User: The target is an N-acetyltransferase domain-containing protein from Bacteroidota: MKEEFLTIPLVKNETDHQYEITIDGSKAFITYRENPAMITLLHTEVEPALQGNGASTAVIEKTLDAIEQSGKKLNPLCPLVVAYIKRHPEWKRIVTEQSKSLD

The starting binder is a nanobody: QVQLVETGGGLVQAGGSLRLSCAASGRDASSYTIAWFRQAPGTEREFVALISSRGSAYYADSVKGRFVISRDNDKNMAYLQMNSLKSEDTAIYYCGASKKYYVGVKITSSLYDYWGQGTQVTVSS

This is the structural model for those sequences.
């Protein structure tokens, strides 16, 4: 991710079921579902002020890190997350068994 | 504004157990993420464990499997059960509170807005 995003904290919004970053009052976020063993990532949105500056990549990378730290597995349904993992296949290490056939 | 008070510190032998309590008071205290940090002499406060308002827990690697965080929102209490204590766990333990549940980043004390006065834990070898 771009260097300017490295220090921006990721928030898990348990009310709206989304991982989000906020930059100057604008959000980039990934919606999710969750059970005790797994987090499913559903879709990624970037508010207009953040479009075109890499915020979607930043929230994806931070969210994958957070899921790994939680010890849960990932089910990637979000197209942007799927595309990211195809470019960075090392992340398949946290993907659920059913989703590991993304190849 | 949230006020926090830690209790339950003391002297314990290595291998022993201790339970810390964090009493939170103030408007909407149950909506806050509660985190435990600790500070040994000559060091910065270091993250130990946190629990979100919804009960999701996260631990520093150094305490995983030994410490268990929990909360009781009806009593506005958070608890840190510390098992298999080691001499390196000796520190002043602080609870902190934030309205935001931070994940996936290095958890530092700057992320928390309200703090208790601390409770001493001393683990003798």
């Amino acid at each position: 991710m771009k260097e300017e995003f490295l220090t921006i904290p990721l928030v898990k919004n348990e009310t709206d079921h989304q991982y989000e970053i906020t930059i100057d009052g604008s959000k980039a976020f990934i919606t999710y579902r969750e059970n005790p063993a797994m987090i499913t990532l559903l879709h990624t949105e970037v508010e207009p002020a953040l479009q075109g500056n890499g915020a979607s990549t930043a929230v994806i990378e931070k969210t994958l890190d957070a899921i790994e730290q939680s010890g849960k597995k990932l089910n990637p349904l979000c197209p942007l997350v799927v595309a990211y993992i195809k470019r960075h296949p090392e992340w398949k290490r946290i993907v659920t068994e059913q989703s590991k056939s993304l190849d | 504004q949230v006020q926090l008070v830690e209790t339950g510190g003391g002297l314990v032998q290595a291998g022993g157990s201790l339970r810390l309590s964090c009493a939170a008071s103030g408007r909407d205290a149950s909506s806050y993420t509660i985190a435990w940090f600790r500070q040994a002499p000559g060091t910065e406060r270091e993250f130990v464990a946190l629990i979100s308002s919804r009960g999701s827990a996260y631990y520093a690697d150094s305490v995983k499997g030994r410490f268990v965080i929990s909360r009781d929102n009806d009593k506005n209490m958070a608890y840190l059960q510390m098992n298999s204590l080691k001499s390196e766990d000796t520190a002043i333990y602080y609870c902190g509170a934030s309205k935001k549940y931070y994940v996936g980043v290095k958890i530092t004390s700057s992320l928390y807005d309200y703090w208790g006065q601390g409770t001493q834990v001393t683990v003798s070898s």

Where do they meet?

Model: The site centres on the target's Leu10 to Lys12 strand, with nearby Tyr19, loop residues Pro9 and Glu14, and helix residues Ala66 and Gln69. The nanobody's CDR3 loop pairs with the strand through backbone hydrogen bonds, while CDR2 reaches target Glu14 and Gln69. Numbering is sequential along each chain, with no antibody scheme. All structures and outcomes here are computed, not measured, and real binding may differ.

User: Does mutating the binder's arginine 54 to lysine and lysine 100 to arginine weaken or strengthen the association?

Model: It strengthens it, in the prediction. Position 54 still rests against target Glu14, and position 100 against target Val11. Both keep their positive charge, and the contacts do not explain the gain. This candidate becomes the reference, the best design so far, on which new mutations are made.

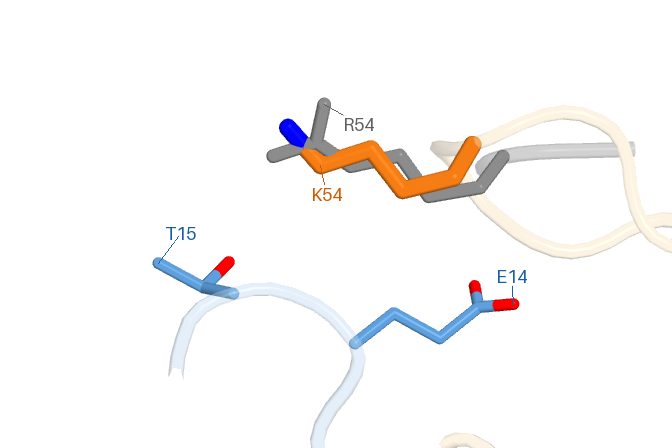
Arginine 54 to lysine near target Glu14 and Thr15, with the old side chain gray, the new one orange and target residues blue. Here and below, any dashes link polar atoms that lie close in one sampled model; the text goes by what most predictions agree on, which may be fewer bonds.

User: Describe how arginine 100 to isoleucine with glycine 104 to asparagine compares with the reference.

Model: It is predicted to bind far more weakly, so the reference stays. Ile100 keeps the contact with target Val11. Gly104 only grazes target Ala66 and Gln69, whereas Asn104 lies against target Pro9 and Leu10, and the binder shifts. There may be little room for a side chain at 104, though either mutation could contribute.

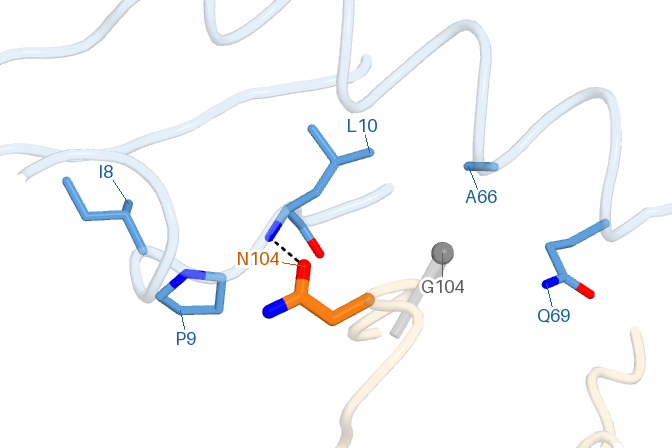
Glycine 104 to asparagine among target Pro9, Leu10, Ala66 and Gln69.

User: I'm curious whether serine 52 to proline with arginine 100 to glycine holds the target more firmly.

Model: No, far less firmly, as modelled, and the candidate cannot be placed reliably. Proline lacks the hydroxyl that bonds to target Glu14, and glycine has no side chain to cover target Val11. Both could also alter loop shape.

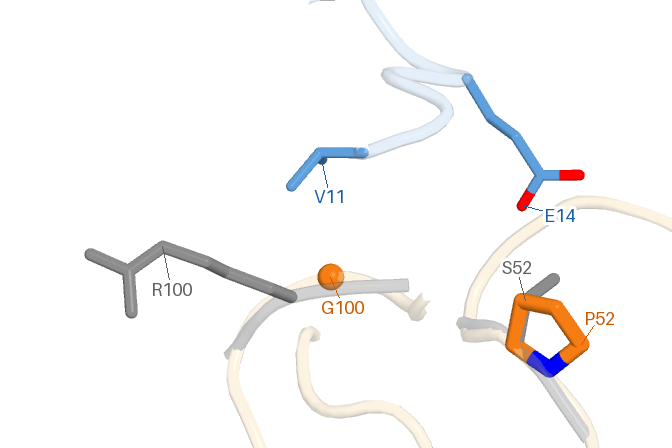
Serine 52 to proline and arginine 100 to glycine, overlaid on the reference pose by target Val11 and Glu14.

User: What is your best estimate for valine 105 to methionine: is binding strengthened, weakened or preserved?

Model: Strengthened, by this prediction. Valine only brushes target Gln69, while methionine settles against target Pro9. Its longer, flexible side chain probably reaches a nonpolar surface that valine cannot cover well. Met105 joins the reference.

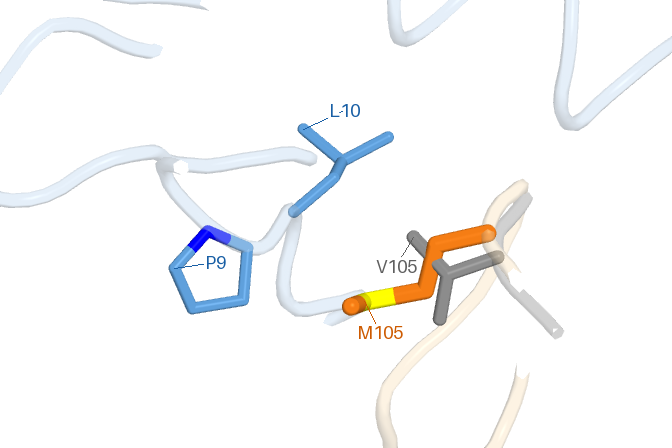
Valine 105 to methionine beside target Pro9 and Leu10.

User: Does tyrosine 58 to glutamine with serine 109 to glutamate weaken or strengthen the association?

Model: It strengthens the modelled association, and both mutations carry forward. Tyr58's hydrogen bond to target Gln69 disappears, and Gln58 finds no lasting partner. Neither does position 109, before or after. The contacts leave the gain unexplained, but that hydrogen bond appears dispensable.

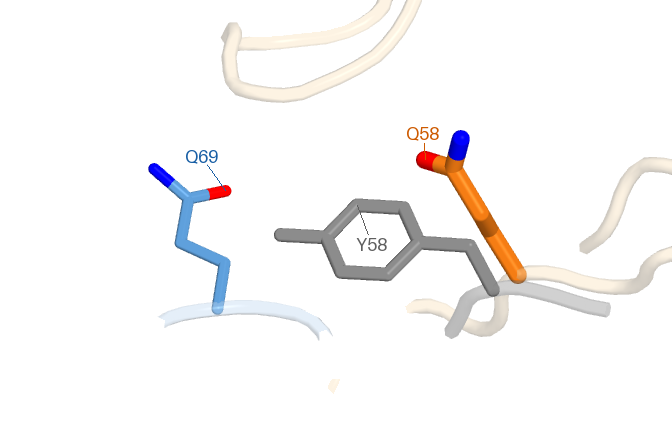
Tyrosine 58 to glutamine near target Gln69.

User: How does the candidate with valine 103 to glutamate bind, compared with the reference?

Model: Far more weakly, the prediction says, so it is dropped. Val103 makes a backbone hydrogen bond with target Leu10 and nestles among target Leu10, Lys12, Tyr19 and Ala66. With glutamate, no dependable binding arrangement emerges, probably because burying a charge in this largely nonpolar pocket is costly.

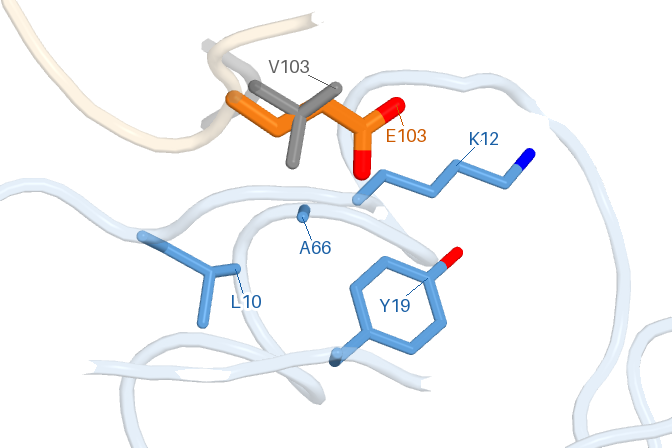
Valine 103 to glutamate among target Leu10, Lys12, Tyr19 and Ala66.

User: Is the target held more firmly with valine 103 to serine and glycine 104 to histidine?

Model: No, the expected hold is far less firm, and the binder's placement is uncertain. Small, polar serine would fill valine's pocket poorly, and histidine may crowd the target helix beside Gly104. Their effects cannot be separated here.

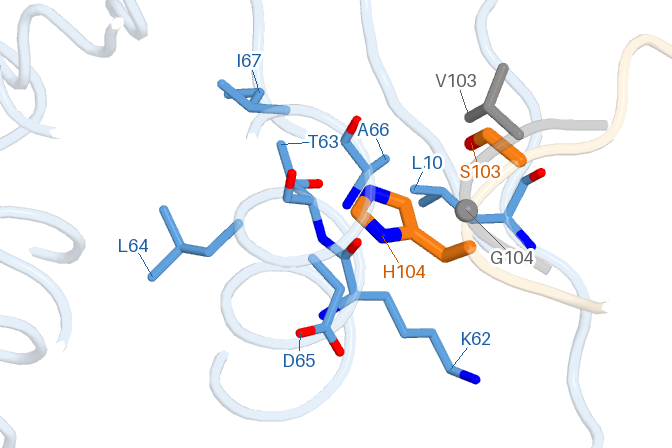
Valine 103 to serine and glycine 104 to histidine, overlaid on the reference pose near target Leu10 and Lys62 to Ile67.

User: Would you estimate that methionine 105 to valine with leucine 111 to tyrosine strengthens, weakens or preserves binding?

Model: It weakens predicted binding, and neither mutation is kept. Val105 gives up methionine's packing against target Pro9 and only skims target Asp65 and Gln69. Tyr111 reaches that proline, where leucine has no stable contact, but apparently does not compensate.

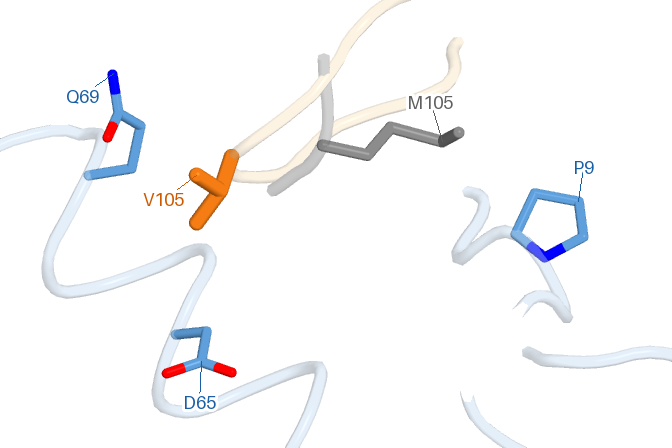
Methionine 105 to valine near target Pro9, Asp65 and Gln69.

User: Does serine 52 to lysine with arginine 100 to lysine weaken or strengthen the association?

Model: It weakens it greatly in the model, leaving no trustworthy pose. Lys100 sits against target Val11 in the starting design, so suspicion falls on position 52, though it is not isolated. Despite its complementary charge, lysine may be too long to replace serine's hydrogen bond to target Glu14.

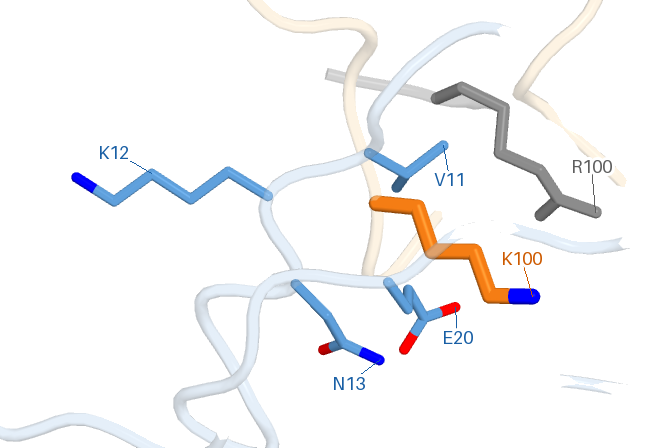
Arginine 100 to lysine near target Val11, Lys12, Asn13 and Glu20.

User: Describe binding with serine 52 to methionine and tyrosine 101 to threonine.

Model: It is computed to be far weaker than the reference's, with no convincing placement. Methionine cannot reproduce serine's bond to target Glu14, and threonine lacks the broad ring that Tyr101 lays against target Lys12 and Glu14. Either loss could matter.

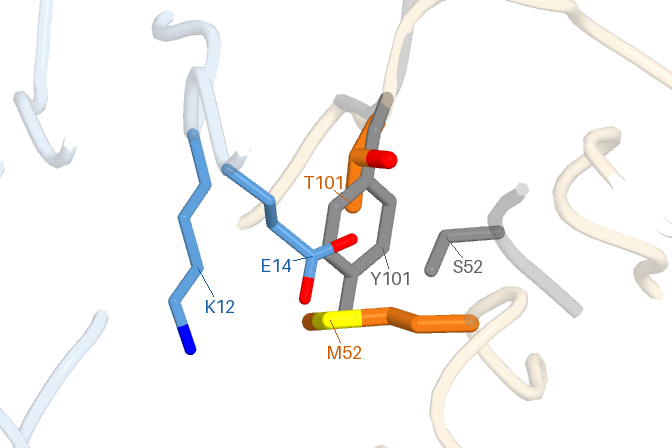
Serine 52 to methionine and tyrosine 101 to threonine by target Lys12 and Glu14.

User: I wonder whether lysine 54 to serine with tyrosine 101 to leucine gives a firmer hold.

Model: No, a far looser one is predicted. Ser54 replaces lysine's packing on target Glu14 with hydrogen bonds, but the binder's Ser56 loses its own bond to that residue. Leu101 keeps tyrosine's backbone bond and packing partners. Losing a positive charge or an aromatic face may outweigh the new bonds.

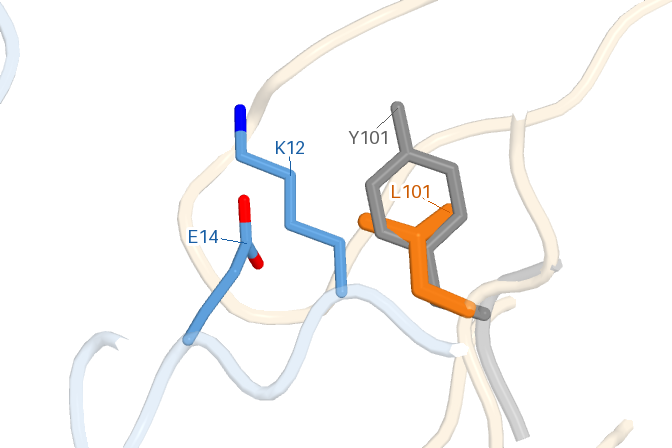
Tyrosine 101 to leucine beside target Lys12 and Glu14.

User: What is your estimate for serine 56 to leucine with glycine 104 to serine?

Model: Predicted binding weakens sharply, and the complex has no reliable geometry. Leucine removes a hydroxyl that bonds to target Glu14, while serine adds bulk near the target helix. Both are plausible causes.

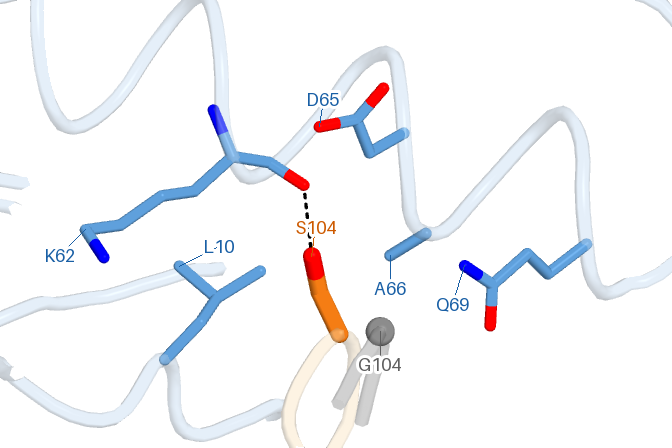
Glycine 104 to serine near target Leu10, Lys62, Ala66 and Gln69.

User: Does glutamine 58 to tyrosine with methionine 105 to valine weaken or strengthen the association?

Model: It greatly weakens the computed association. Tyr58 regains its hydrogen bond to target Gln69 and packs against it, but Val105 makes only glancing contact with target Pro9, Leu10 and Gln69. This fits methionine's packing being worth more than the restored bond.

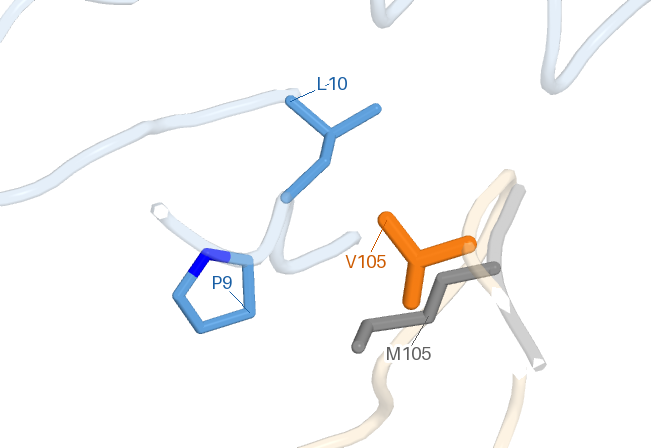
Methionine 105 to valine beside target Pro9 and Leu10.

User: How does lysine 54 to arginine with methionine 105 to valine compare with the reference?

Model: It is expected to bind far more weakly. Arginine leans on target Glu14 as lysine does, while valine again scarcely reaches target Pro9. That lost packing is the visible difference, though position 54 may contribute.

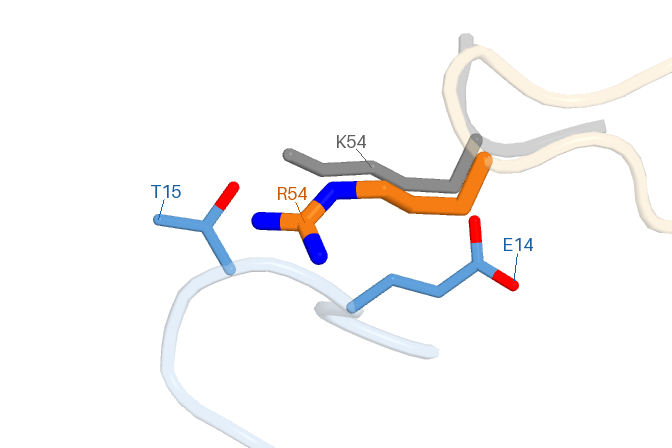
Lysine 54 to arginine near target Glu14 and Thr15.

User: Does tyrosine 102 to tryptophan with glycine 104 to serine leave the target more firmly bound?

Model: No, far less firmly, by prediction. Tryptophan covers target Pro9 and Val11, as tyrosine does. Ser104 presses on target Ala66 and hydrogen-bonds to the backbone of target Lys62. These contacts do not explain the drop, although either larger residue might strain the fit.

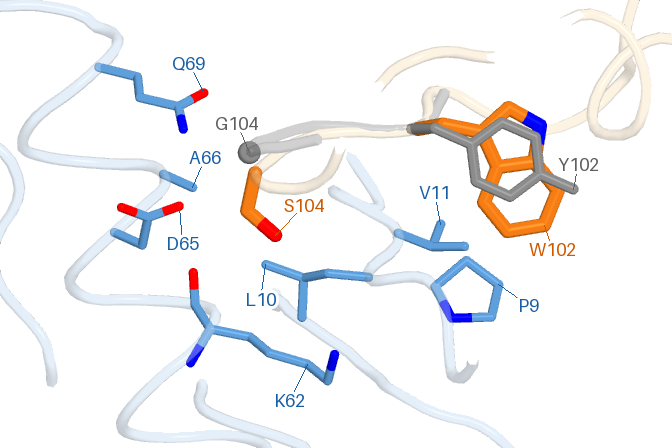
Tyrosine 102 to tryptophan and glycine 104 to serine near target Pro9, Val11, Lys62 and Ala66.

User: Could you estimate the effect of glycine 104 to asparagine alone?

Model: It weakens modelled binding greatly. Asn104 bonds to the backbone of target Leu10 and lies against target Pro9, while the binder's Met105 moves from that proline to target Asp65. A side chain at 104 thus seems to disturb its neighbour's packing, and the loop may also need glycine's backbone freedom.

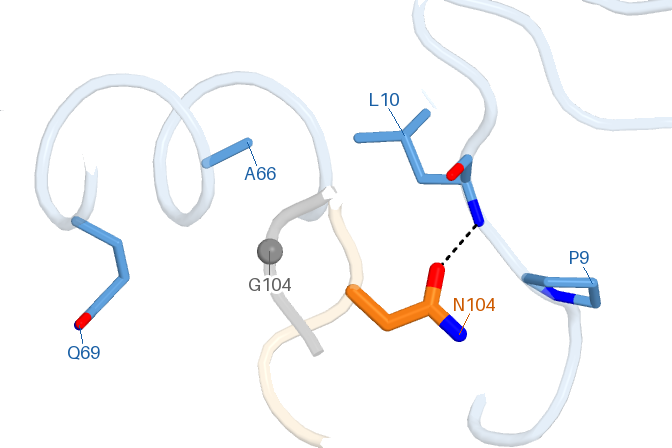
Glycine 104 to asparagine beside target Pro9, Leu10, Ala66 and Gln69.

User: Does tyrosine 101 to histidine weaken or strengthen the association?

Model: It weakens it greatly, as predicted, so the reference stands. Histidine retains the backbone bond with target Lys12 and the packing on target Lys12 and Glu14, yet the binder's Ser56 loses its bond to that glutamate. The same loss accompanies Leu101, suggesting that tyrosine helps position the glutamate for CDR2.

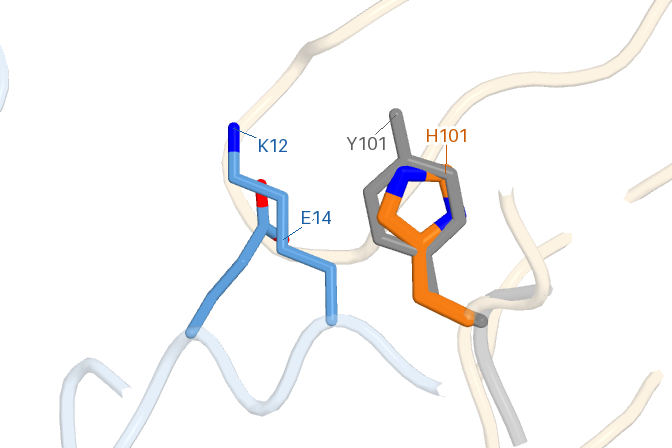
Tyrosine 101 to histidine beside target Lys12 and Glu14.

User: Which design is best overall?

Model: The best is this one: QVQLVETGGGLVQAGGSLRLSCAASGRDASSYTIAWFRQAPGTEREFVALISSKGSAQYADSVKGRFVISRDNDKNMAYLQMNSLKSEDTAIYYCGASKRYYVGMKITESLYDYWGQGTQVTVSS

It carries arginine 54 to lysine, tyrosine 58 to glutamine, lysine 100 to arginine, valine 105 to methionine and serine 109 to glutamate. It is predicted to bind far better than the start, with a confidently modelled interface.

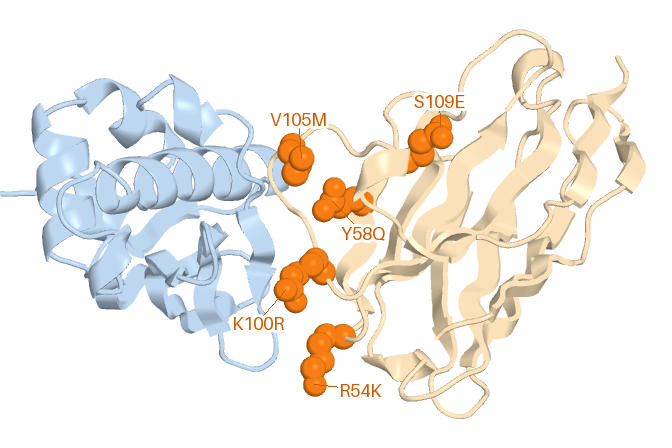
The final complex, with the target pale blue, the binder pale orange and side chains that differ from the start as orange spheres.

User: What does this target want from a binder?

Model: The predictions favor a CDR3 whose backbone pairs with target Leu10 and Lys12, with nonpolar Val103 in the pocket and Tyr101 across target Lys12 and Glu14. The binder's Arg100 and Tyr102 cover target Val11, while Tyr102 and the long, hydrophobic Met105 cover target Pro9. In CDR2, they favor small hydrogen bond donors, Ser52 and Ser56, with positive Lys54 around target Glu14, although that evidence comes from paired mutations.

They disfavor charged or polar residues at binder position 103, a side chain at 104, smaller replacements for Tyr101, valine at 105 and, less certainly, losing either serine. Extra hydrogen bonds alone do not ensure better predicted binding.